The target, a PH domain-containing protein from Arenimonas: MDERDEWLTRLRKMRLSWPVRCARTFTPEEMARLSEGLWPASLEDRWVVWHDAGLLRAWRGATGECIYEAELTVDDGGAGHCRILRVCDEPDMYTRSAADAGELDRFEGVLALLLGRRREAAA

The starting design, a minibinder of 92 residues: SEYYSPEDVREGERLYAELYEATRKSPEAGRRFAKRAVREDPVVARVVVDVAQKKLEEALLKEEGEVSPEEMRTLQQAHQTAIDVLREYERQ

Backbone model:
Amino acid sequence: MDERDEWLTRLRKMRLSWPVRCARTFTPEEMARLSEGLWPASLEDRWVVWHDAGLLRAWRGATGECIYEAELTVDDGGAGHCRILRVCDEPDMYTRSAADAGELDRFEGVLALLLGRRREAAA
Amino acid sequence: SEYYSPEDVREGERLYAELYEATRKSPEAGRRFAKRAVREDPVVARVVVDVAQKKLEEALLKEEGEVSPEEMRTLQQAHQTAIDVLREYERQ
């Protein structure tokens, strides 16, 4: 299954952003799931989520626009730490909430699409 | 990250320092300064945004109480102003 490669040709880099303080941590198991990523089978799924090389990003599936980006630091135990969340600040692409807490809540909802799913057993 | 010449970096840093000081006096003074400064070179305008971003993120990483509420507001306002002016320039 190579849907990741197809998606990667369409995903855009975040350009202008508003940074907010973030205190989200991820267990090593969550970090593994973030590195596997969420790669929807159709554009009806609204989000692509993926961690690569210290950057956790979330894109809109329909447009490939990057809405959230976080630099993660990984400690010696394999846990990930986010201290800054960057939120897309381009109004023609995304309407950012006036409240930073609102964006943090939306980010959690997006992460839940991947991290709230039960990991499937190997076939 | 984009490559910038050392000259563009120095000019962008200088312009950011002026934007910060103008914004500290008032958000309106900051906006007037930024509109004048951006008219010459869109590459330098992008450097100013990058510097403003870096300064705001550095402040957000500091411990509670290390950055005054006034300094935080100025950093946020200067950052927003830099973005707004760049976007206006790019729409022309």

The site centres on a target strand running from L16 to R21, with the exposed side chains of W18 and P19, and on nearby strand residues I84 and R86. Loops add a charged rim that includes R15, R83, D89, E90, D92 and R96. The binder meets this surface with helices 3 and 4.

All structures and effects here are computed, by comparing predicted interfaces, and none is measured. Each step mutates the reference, meaning the best design so far, which is initially the starting design.

## Step 1: Positions 57 and 61

Problem: On binder helix 3, E57 rests on target P19 and I84 and forms a salt bridge with R86, while L61 lies against target R83 and I84. Would E57→V + L61→I hurt the binder's predicted grip?

Solution: No, binding should hold steady, and the reference stays. Both new side chains keep the packing. The salt bridge goes, but binder Q53 now hydrogen-bonds to target R86, which may compensate.

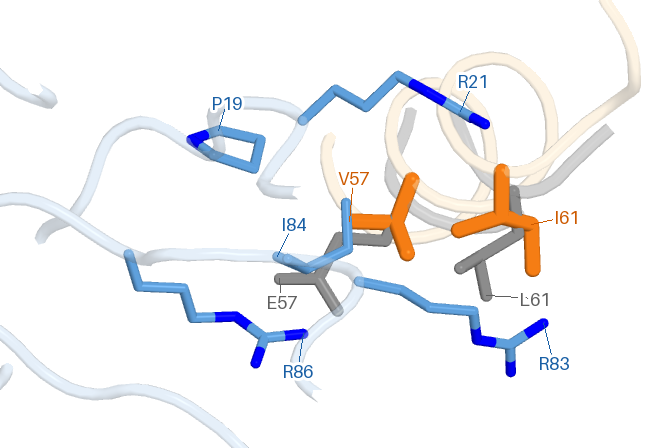
E57→V + L61→I near target P19, R83, I84 and R86, with old side chains gray, new ones orange and target residues blue. Here and below, any dashes link polar atoms that lie close in one sampled model; some don't hold up in repeat predictions, and the text doesn't count them.

## Step 2: Position 60

Problem: Binder L60, on helix 3, nestles against target P19, V20 and I84 and makes a backbone hydrogen bond with R21. Is L60→W predicted to outperform the reference?

Solution: No, it underperforms by a wide margin. Tryptophan keeps the hydrogen bond and lies against target R21 and I84, but leaves P19 and V20. Its large, flat ring probably cannot settle where leucine fits.

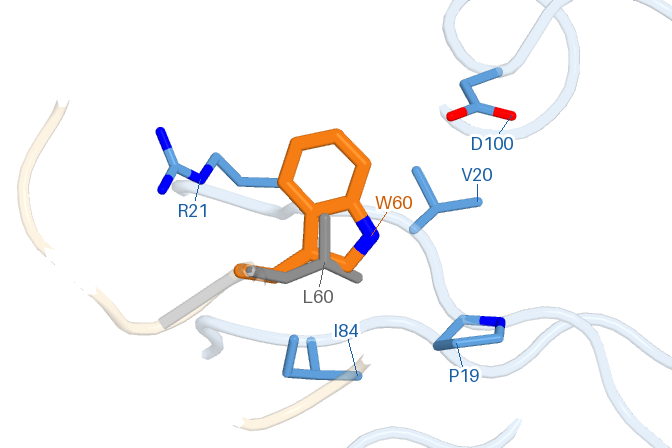
L60→W beside target P19, V20, R21 and I84.

## Step 3: Position 60 again

Problem: Binder L60 covers the nonpolar patch of target P19, V20 and I84. Would L60→D be a step backward?

Solution: Yes, predicted binding worsens sharply, and the binder can no longer be placed reliably. Aspartate is short and charged, so it likely covers the patch poorly and gives up water for little return.

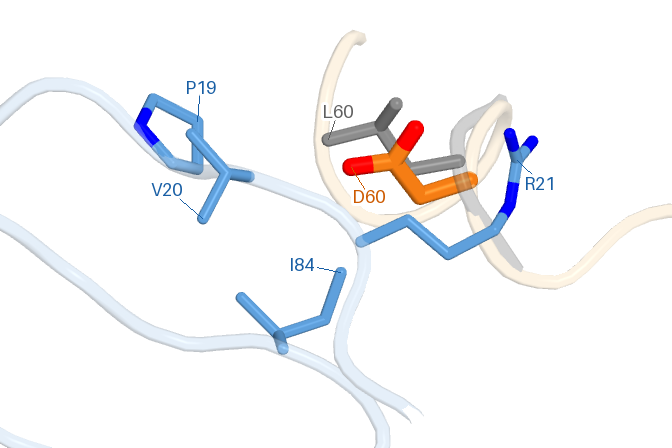
L60→D laid onto the reference pose, with target P19, V20, R21 and I84.

## Step 4: Position 57

Problem: Binder E57 touches target P19 and I84 and pairs with R86. Predict the effect of E57→H on complex formation.

Solution: Complex formation is predicted to be strongly disfavoured, with no dependable binding geometry. Valine also gave up the salt bridge in step 1, so lost charge seems an incomplete explanation. Histidine's bulkier polar ring may fit badly here.

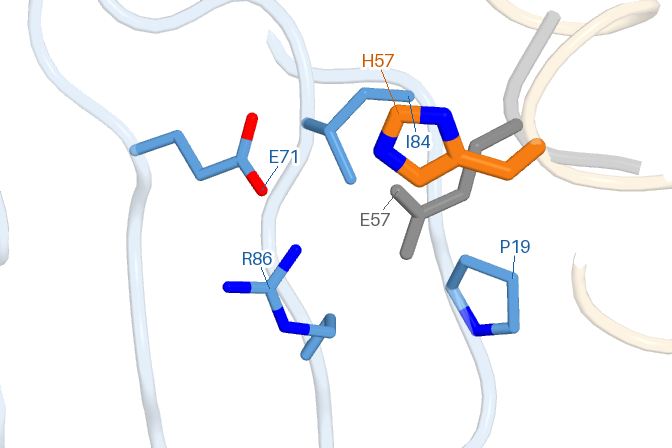
E57→H with target P19, E71, I84 and R86.

## Step 5: Positions 60 and 79

Problem: Binder L60 sits on the nonpolar patch, while H79 on helix 4 touches target W18 and hydrogen-bonds to the backbone of S17. Is L60→Q + H79→Q a predicted gain, loss or neutral change?

Solution: A large loss, leaving the binder's placement uncertain. A polar amide at 60 plausibly suits the patch poorly, but the effects of the two mutations cannot be separated.

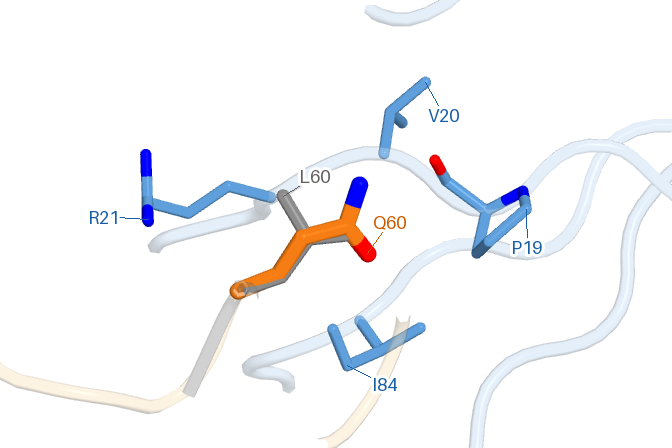
L60→Q laid onto the reference pose, with target P19, V20, R21 and I84.

## Step 6: Positions 53 and 62

Problem: Binder Q53, on helix 3, hydrogen-bonds to target S17 and touches P19. Binder K62, in a loop, only grazes target R21. Does Q53→P + K62→W make a better or a worse binder?

Solution: A much worse one, by prediction, with no trustworthy arrangement of the complex. Proline cannot donate a hydrogen bond and tends to distort helices, making it a suspect, though the tryptophan may contribute too.

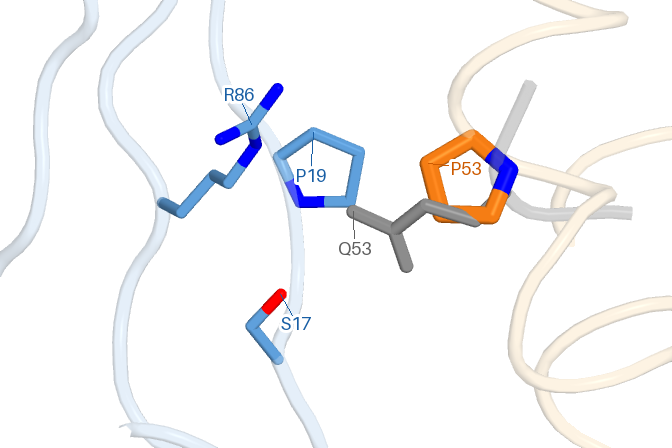
Q53→P laid onto the reference pose, with target S17, P19 and R86.

## Step 7: Position 90

Problem: Binder E90, near the end of helix 4, forms a salt bridge with target R15. Would E90→L hurt the predicted grip?

Solution: Yes, it should weaken binding. Leucine finds no lasting partner, and binder H79 loses its hydrogen bond to target S17. That bond also vanished in step 1 with no net cost, so the missing charge pair is the likelier cause.

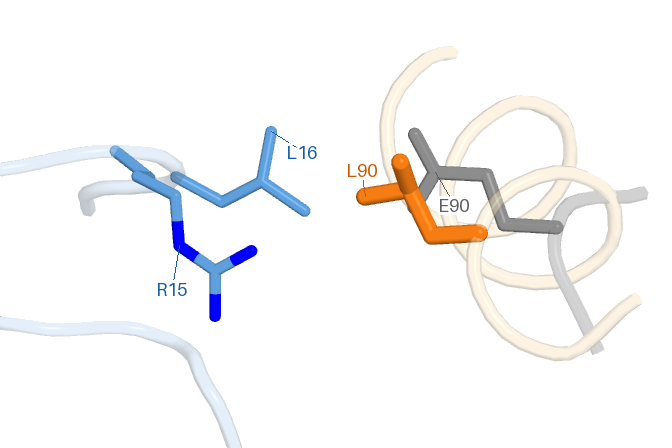
E90→L near target R15 and L16.

## Step 8: Positions 57 and 59

Problem: Binder E57 contacts target P19, I84 and R86, and its helix neighbour A59 just brushes target R21. Is E57→V + A59→G expected to beat the reference?

Solution: No, predicted performance is on par, and the reference stays. Glycine makes no consistent contact, while valine keeps the packing on target P19 and I84. Binder Q53 again picks up target R86, suggesting that the salt bridge can be traded for other contacts.

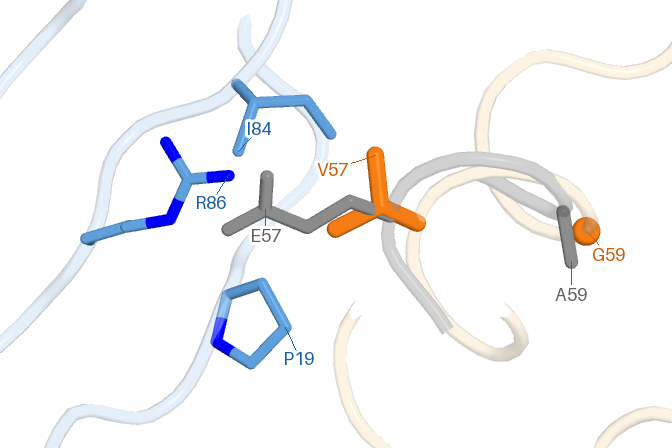
E57→V + A59→G with target P19, I84 and R86.

## Step 9: Position 90 again

Problem: Binder E90 offers its negative charge to target R15. Would E90→T be a step backward?

Solution: Yes, modelled binding worsens. Threonine holds no contact with the target, and the bond from binder H79 to target S17 drops out again. Since polar and nonpolar replacements both fall short, glutamate's charge and reach probably matter.

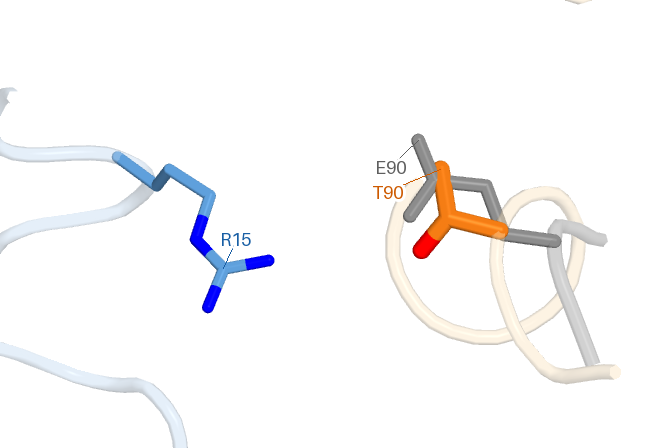
E90→T near target R15.

## Step 10: Position 56

Problem: Binder L56, on helix 3, leans on target P19. What does L56→V do to complex formation?

Solution: It is predicted to leave it about the same, so the reference stands. Valine still reaches target P19, and binder H79 joins it there while losing its bond to target S17. A smaller nonpolar side chain seems sufficient.

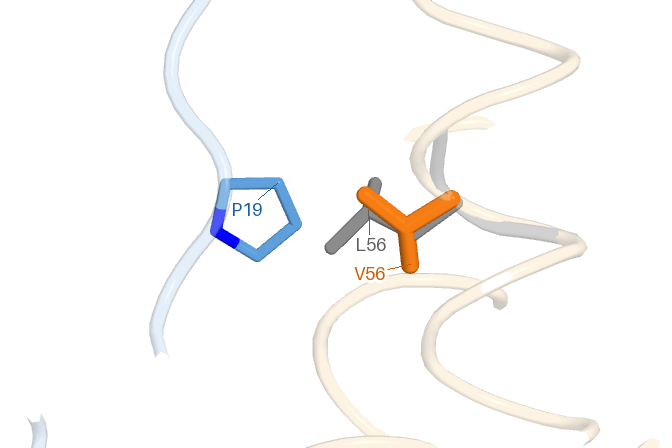
L56→V against target P19.

## Step 11: Position 53

Problem: Binder Q53 reaches target S17 with a hydrogen bond and rests on P19. Label Q53→V as gain, loss or neutral for predicted binding.

Solution: Loss. Valine only skims those residues, and binder L60 loses its backbone bond with target R21. Binder Q80 gains contact with target W18, apparently too little to compensate. Position 53 seems to need glutamine's long, flexible, polar arm.

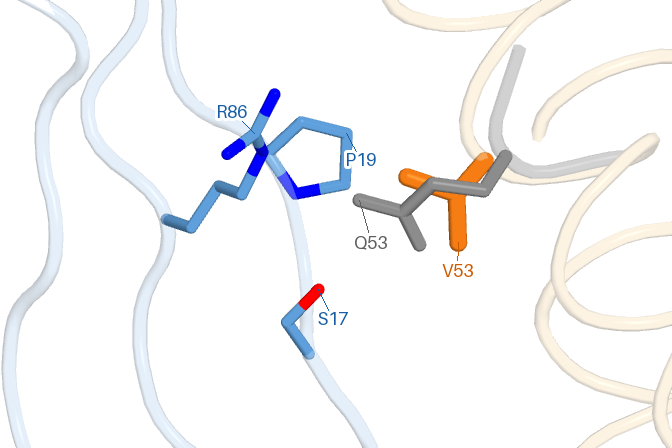
Q53→V with target S17, P19 and R86.

## Step 12: Positions 61 and 83

Problem: Binder L61 lies against target R83 and I84. Binder I83, on helix 4, lightly touches target L16, S17 and D89. Would you expect L61→D + I83→V to give a better or a worse binder?

Solution: A far worse binder is predicted, and its position on the target becomes unclear. A charge against target I84 could be costly even with an arginine nearby, but the shorter side chain at binder position 83 may share the blame.

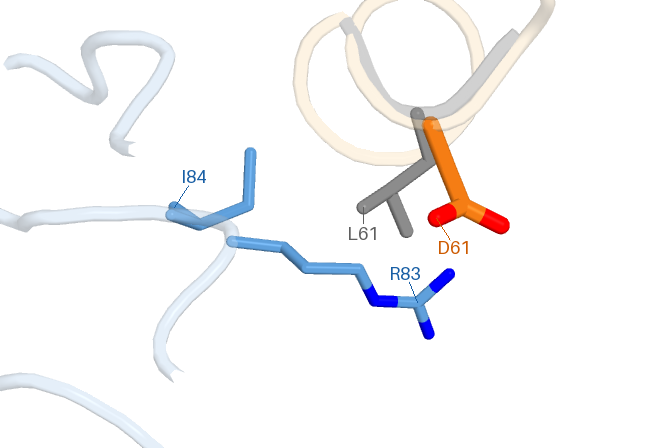
L61→D laid onto the reference pose, with target R83 and I84.

## Step 13: Position 61

Problem: Binder L61 packs against target R83 and I84. Would L61→Q alone loosen the predicted grip?

Solution: Yes, it should weaken binding. Glutamine touches the same residues, and binder Q80 even adds contact with target W18, so the contacts alone do not explain the loss. Nonpolar character may be what counts, consistent with isoleucine being tolerated in step 1.

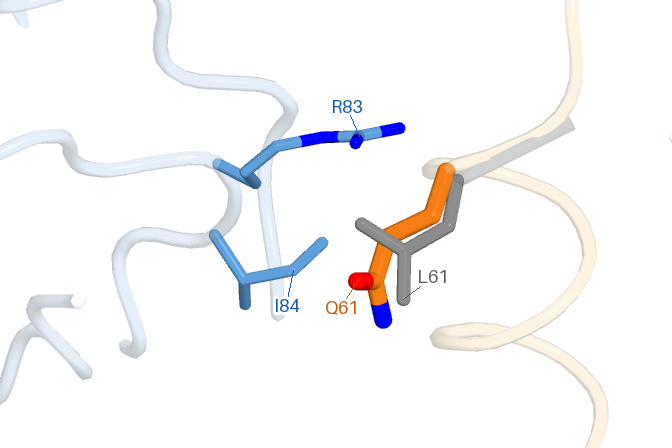
L61→Q beside target R83 and I84.

## Step 14: Leucine 60

Problem: Binder L60 fits against target P19, V20 and I84, next to R21. Is L60→E predicted to outperform the reference?

Solution: No, it falls far short, and no convincing complex emerges. Glutamate is longer than aspartate, yet the nearby arginine does not rescue it either. Taken together, the variants at 60 suggest a need for both leucine's nonpolar surface and its size.

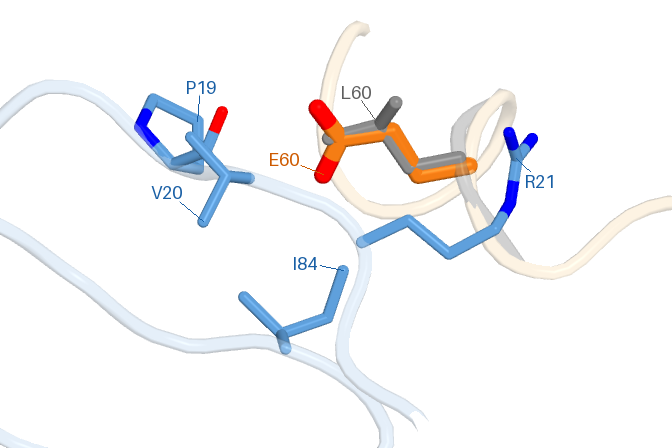
L60→E laid onto the reference pose, with target P19, V20, R21 and I84.

## Step 15: Positions 40 and 80

Problem: Binder E40, on helix 2, has no regular contact with the target, while Q80 on helix 4 hydrogen-bonds to target R96. Would E40→A + Q80→R be a step backward?

Solution: No, it is a predicted step forward and becomes the reference. A40 remains off the interface. R80 lies against target W18, though it also brings positive charge close to R96. Arginine packs well on aromatic rings, which may outweigh the repulsion, but neither mutation is tested alone, so the credit belongs to the pair.

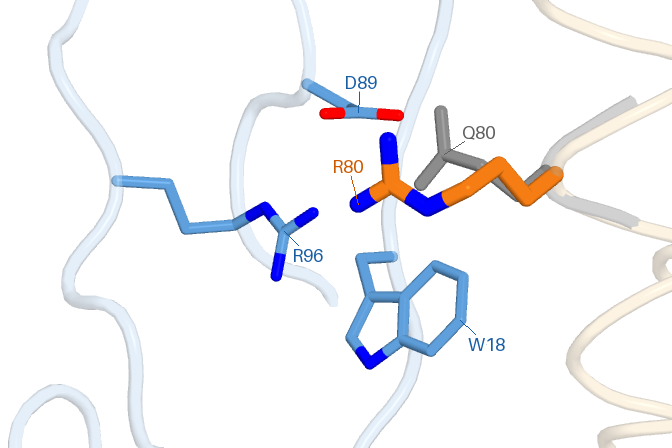
Q80→R with target W18, D89 and R96.

## Step 16: Position 35

Problem: Binder K35, on helix 2, makes no sustained contact with the target. Predict the effect of K35→L on complex formation, starting from the new reference.

Solution: Complex formation is predicted to be favoured, and the mutation is carried forward. Leucine does not engage the target either, but the interface shifts. Binder R46 now packs against target R15 and binder L56 against target W18, while binder D84 comes near the like charge of target D89. Binder Q53, L60 and L61 give up contacts with target P19, V20 and R83, respectively. Leucine may alter how the binder's helices sit together, but the contacts offer no direct explanation.

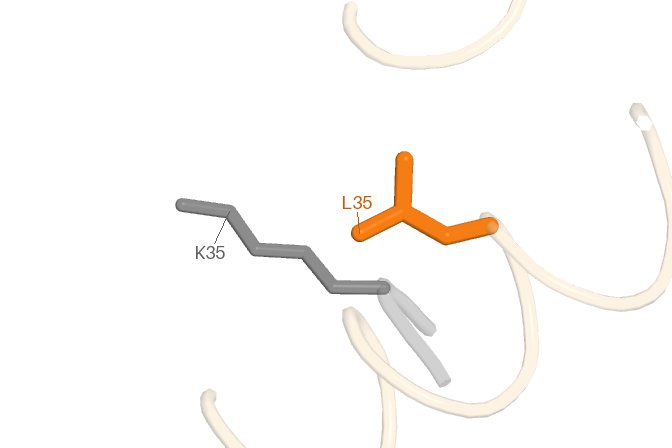
K35→L, with no target residue close enough to be drawn.

## Step 17: Positions 42 and 58

Problem: Binder P42 and E58 both belong to helix 3, and neither keeps contact with the target. Is P42→A + E58→K a gain, loss or neutral change?

Solution: A predicted loss, so the reference is kept. The new residues also stay off the target. Some earlier contacts return, but binder L56 leaves target W18 and binder R91 loses a salt bridge with target D92. The effect looks indirect and cannot be assigned to either mutation.

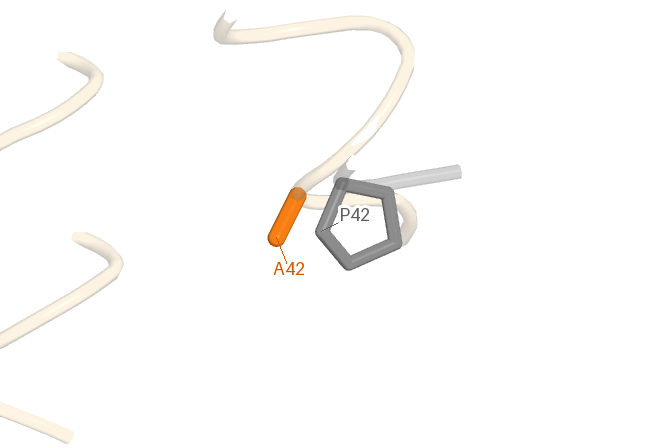
P42→A, with no target residue close enough to be drawn.

## Step 18: Positions 53 and 57

Problem: In the reference, binder Q53 hydrogen-bonds to target S17, and binder E57 covers target P19 and I84 while pairing with R86. Does Q53→Y + E57→I make a better or a worse binder?

Solution: A much worse binder, as modelled. Tyrosine touches target P19 and hydrogen-bonds to R86 instead of S17. Isoleucine keeps the packing but not the salt bridge, and binder R46 loses its hold on target R15. Two bulky replacements a helical turn apart may shift the binder, though their shares are unknown.

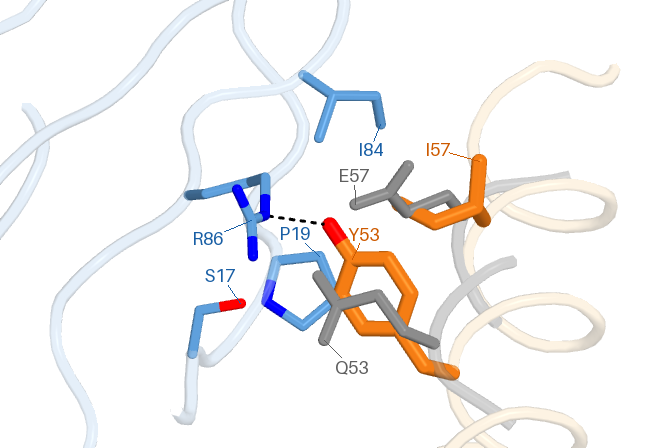
Q53→Y + E57→I with target S17, P19, I84 and R86.

## What this target wants

The best design comes from step 16, carries K35→L + E40→A + Q80→R, and is predicted to bind far better than the start, with a confidently modelled interface: SEYYSPEDVREGERLYAELYEATRKSPEAGRRFALRAVRADPVVARVVVDVAQKKLEEALLKEEGEVSPEEMRTLQQAHRTAIDVLREYERQ

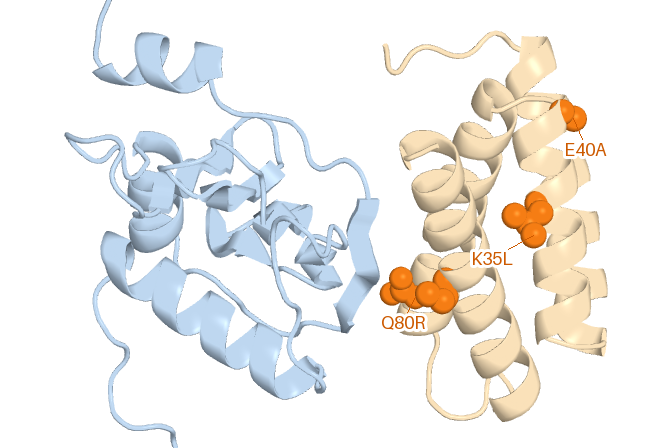
The whole final complex, with the target pale blue, the binder pale orange and side chains that differ from the start as orange spheres.

The predictions favor medium-sized nonpolar side chains on binder helix 3, over target P19 and I84. Leucine at 60 looks the most exacting. Position 61 suits leucine and appears to accept isoleucine, while 56 takes leucine or valine. Glutamine at 53 supplies the hydrogen bond to target S17. Glutamate at 57 combines packing with a salt bridge to target R86, although valine holds level in both pairs tested.

On helix 4, binder Q76, H79 and R80 gather around target W18, and binder I83 covers target L16. Complementary charges line the rim in the final model: binder R80 pairs with target D89, binder R87 with target D89 and E90, binder R91 with target D92, and binder E90 with target R15. Of these, the acid at binder position 90 has direct support from single mutations. Away from the interface, the predictions favor leucine at 35, and alanine at 40 in company with arginine at 80.

The predictions argue against charged, polar or oversized side chains at binder position 60, polar ones at 61, histidine at 57, and giving up the glutamine at 53 or the glutamate at 90.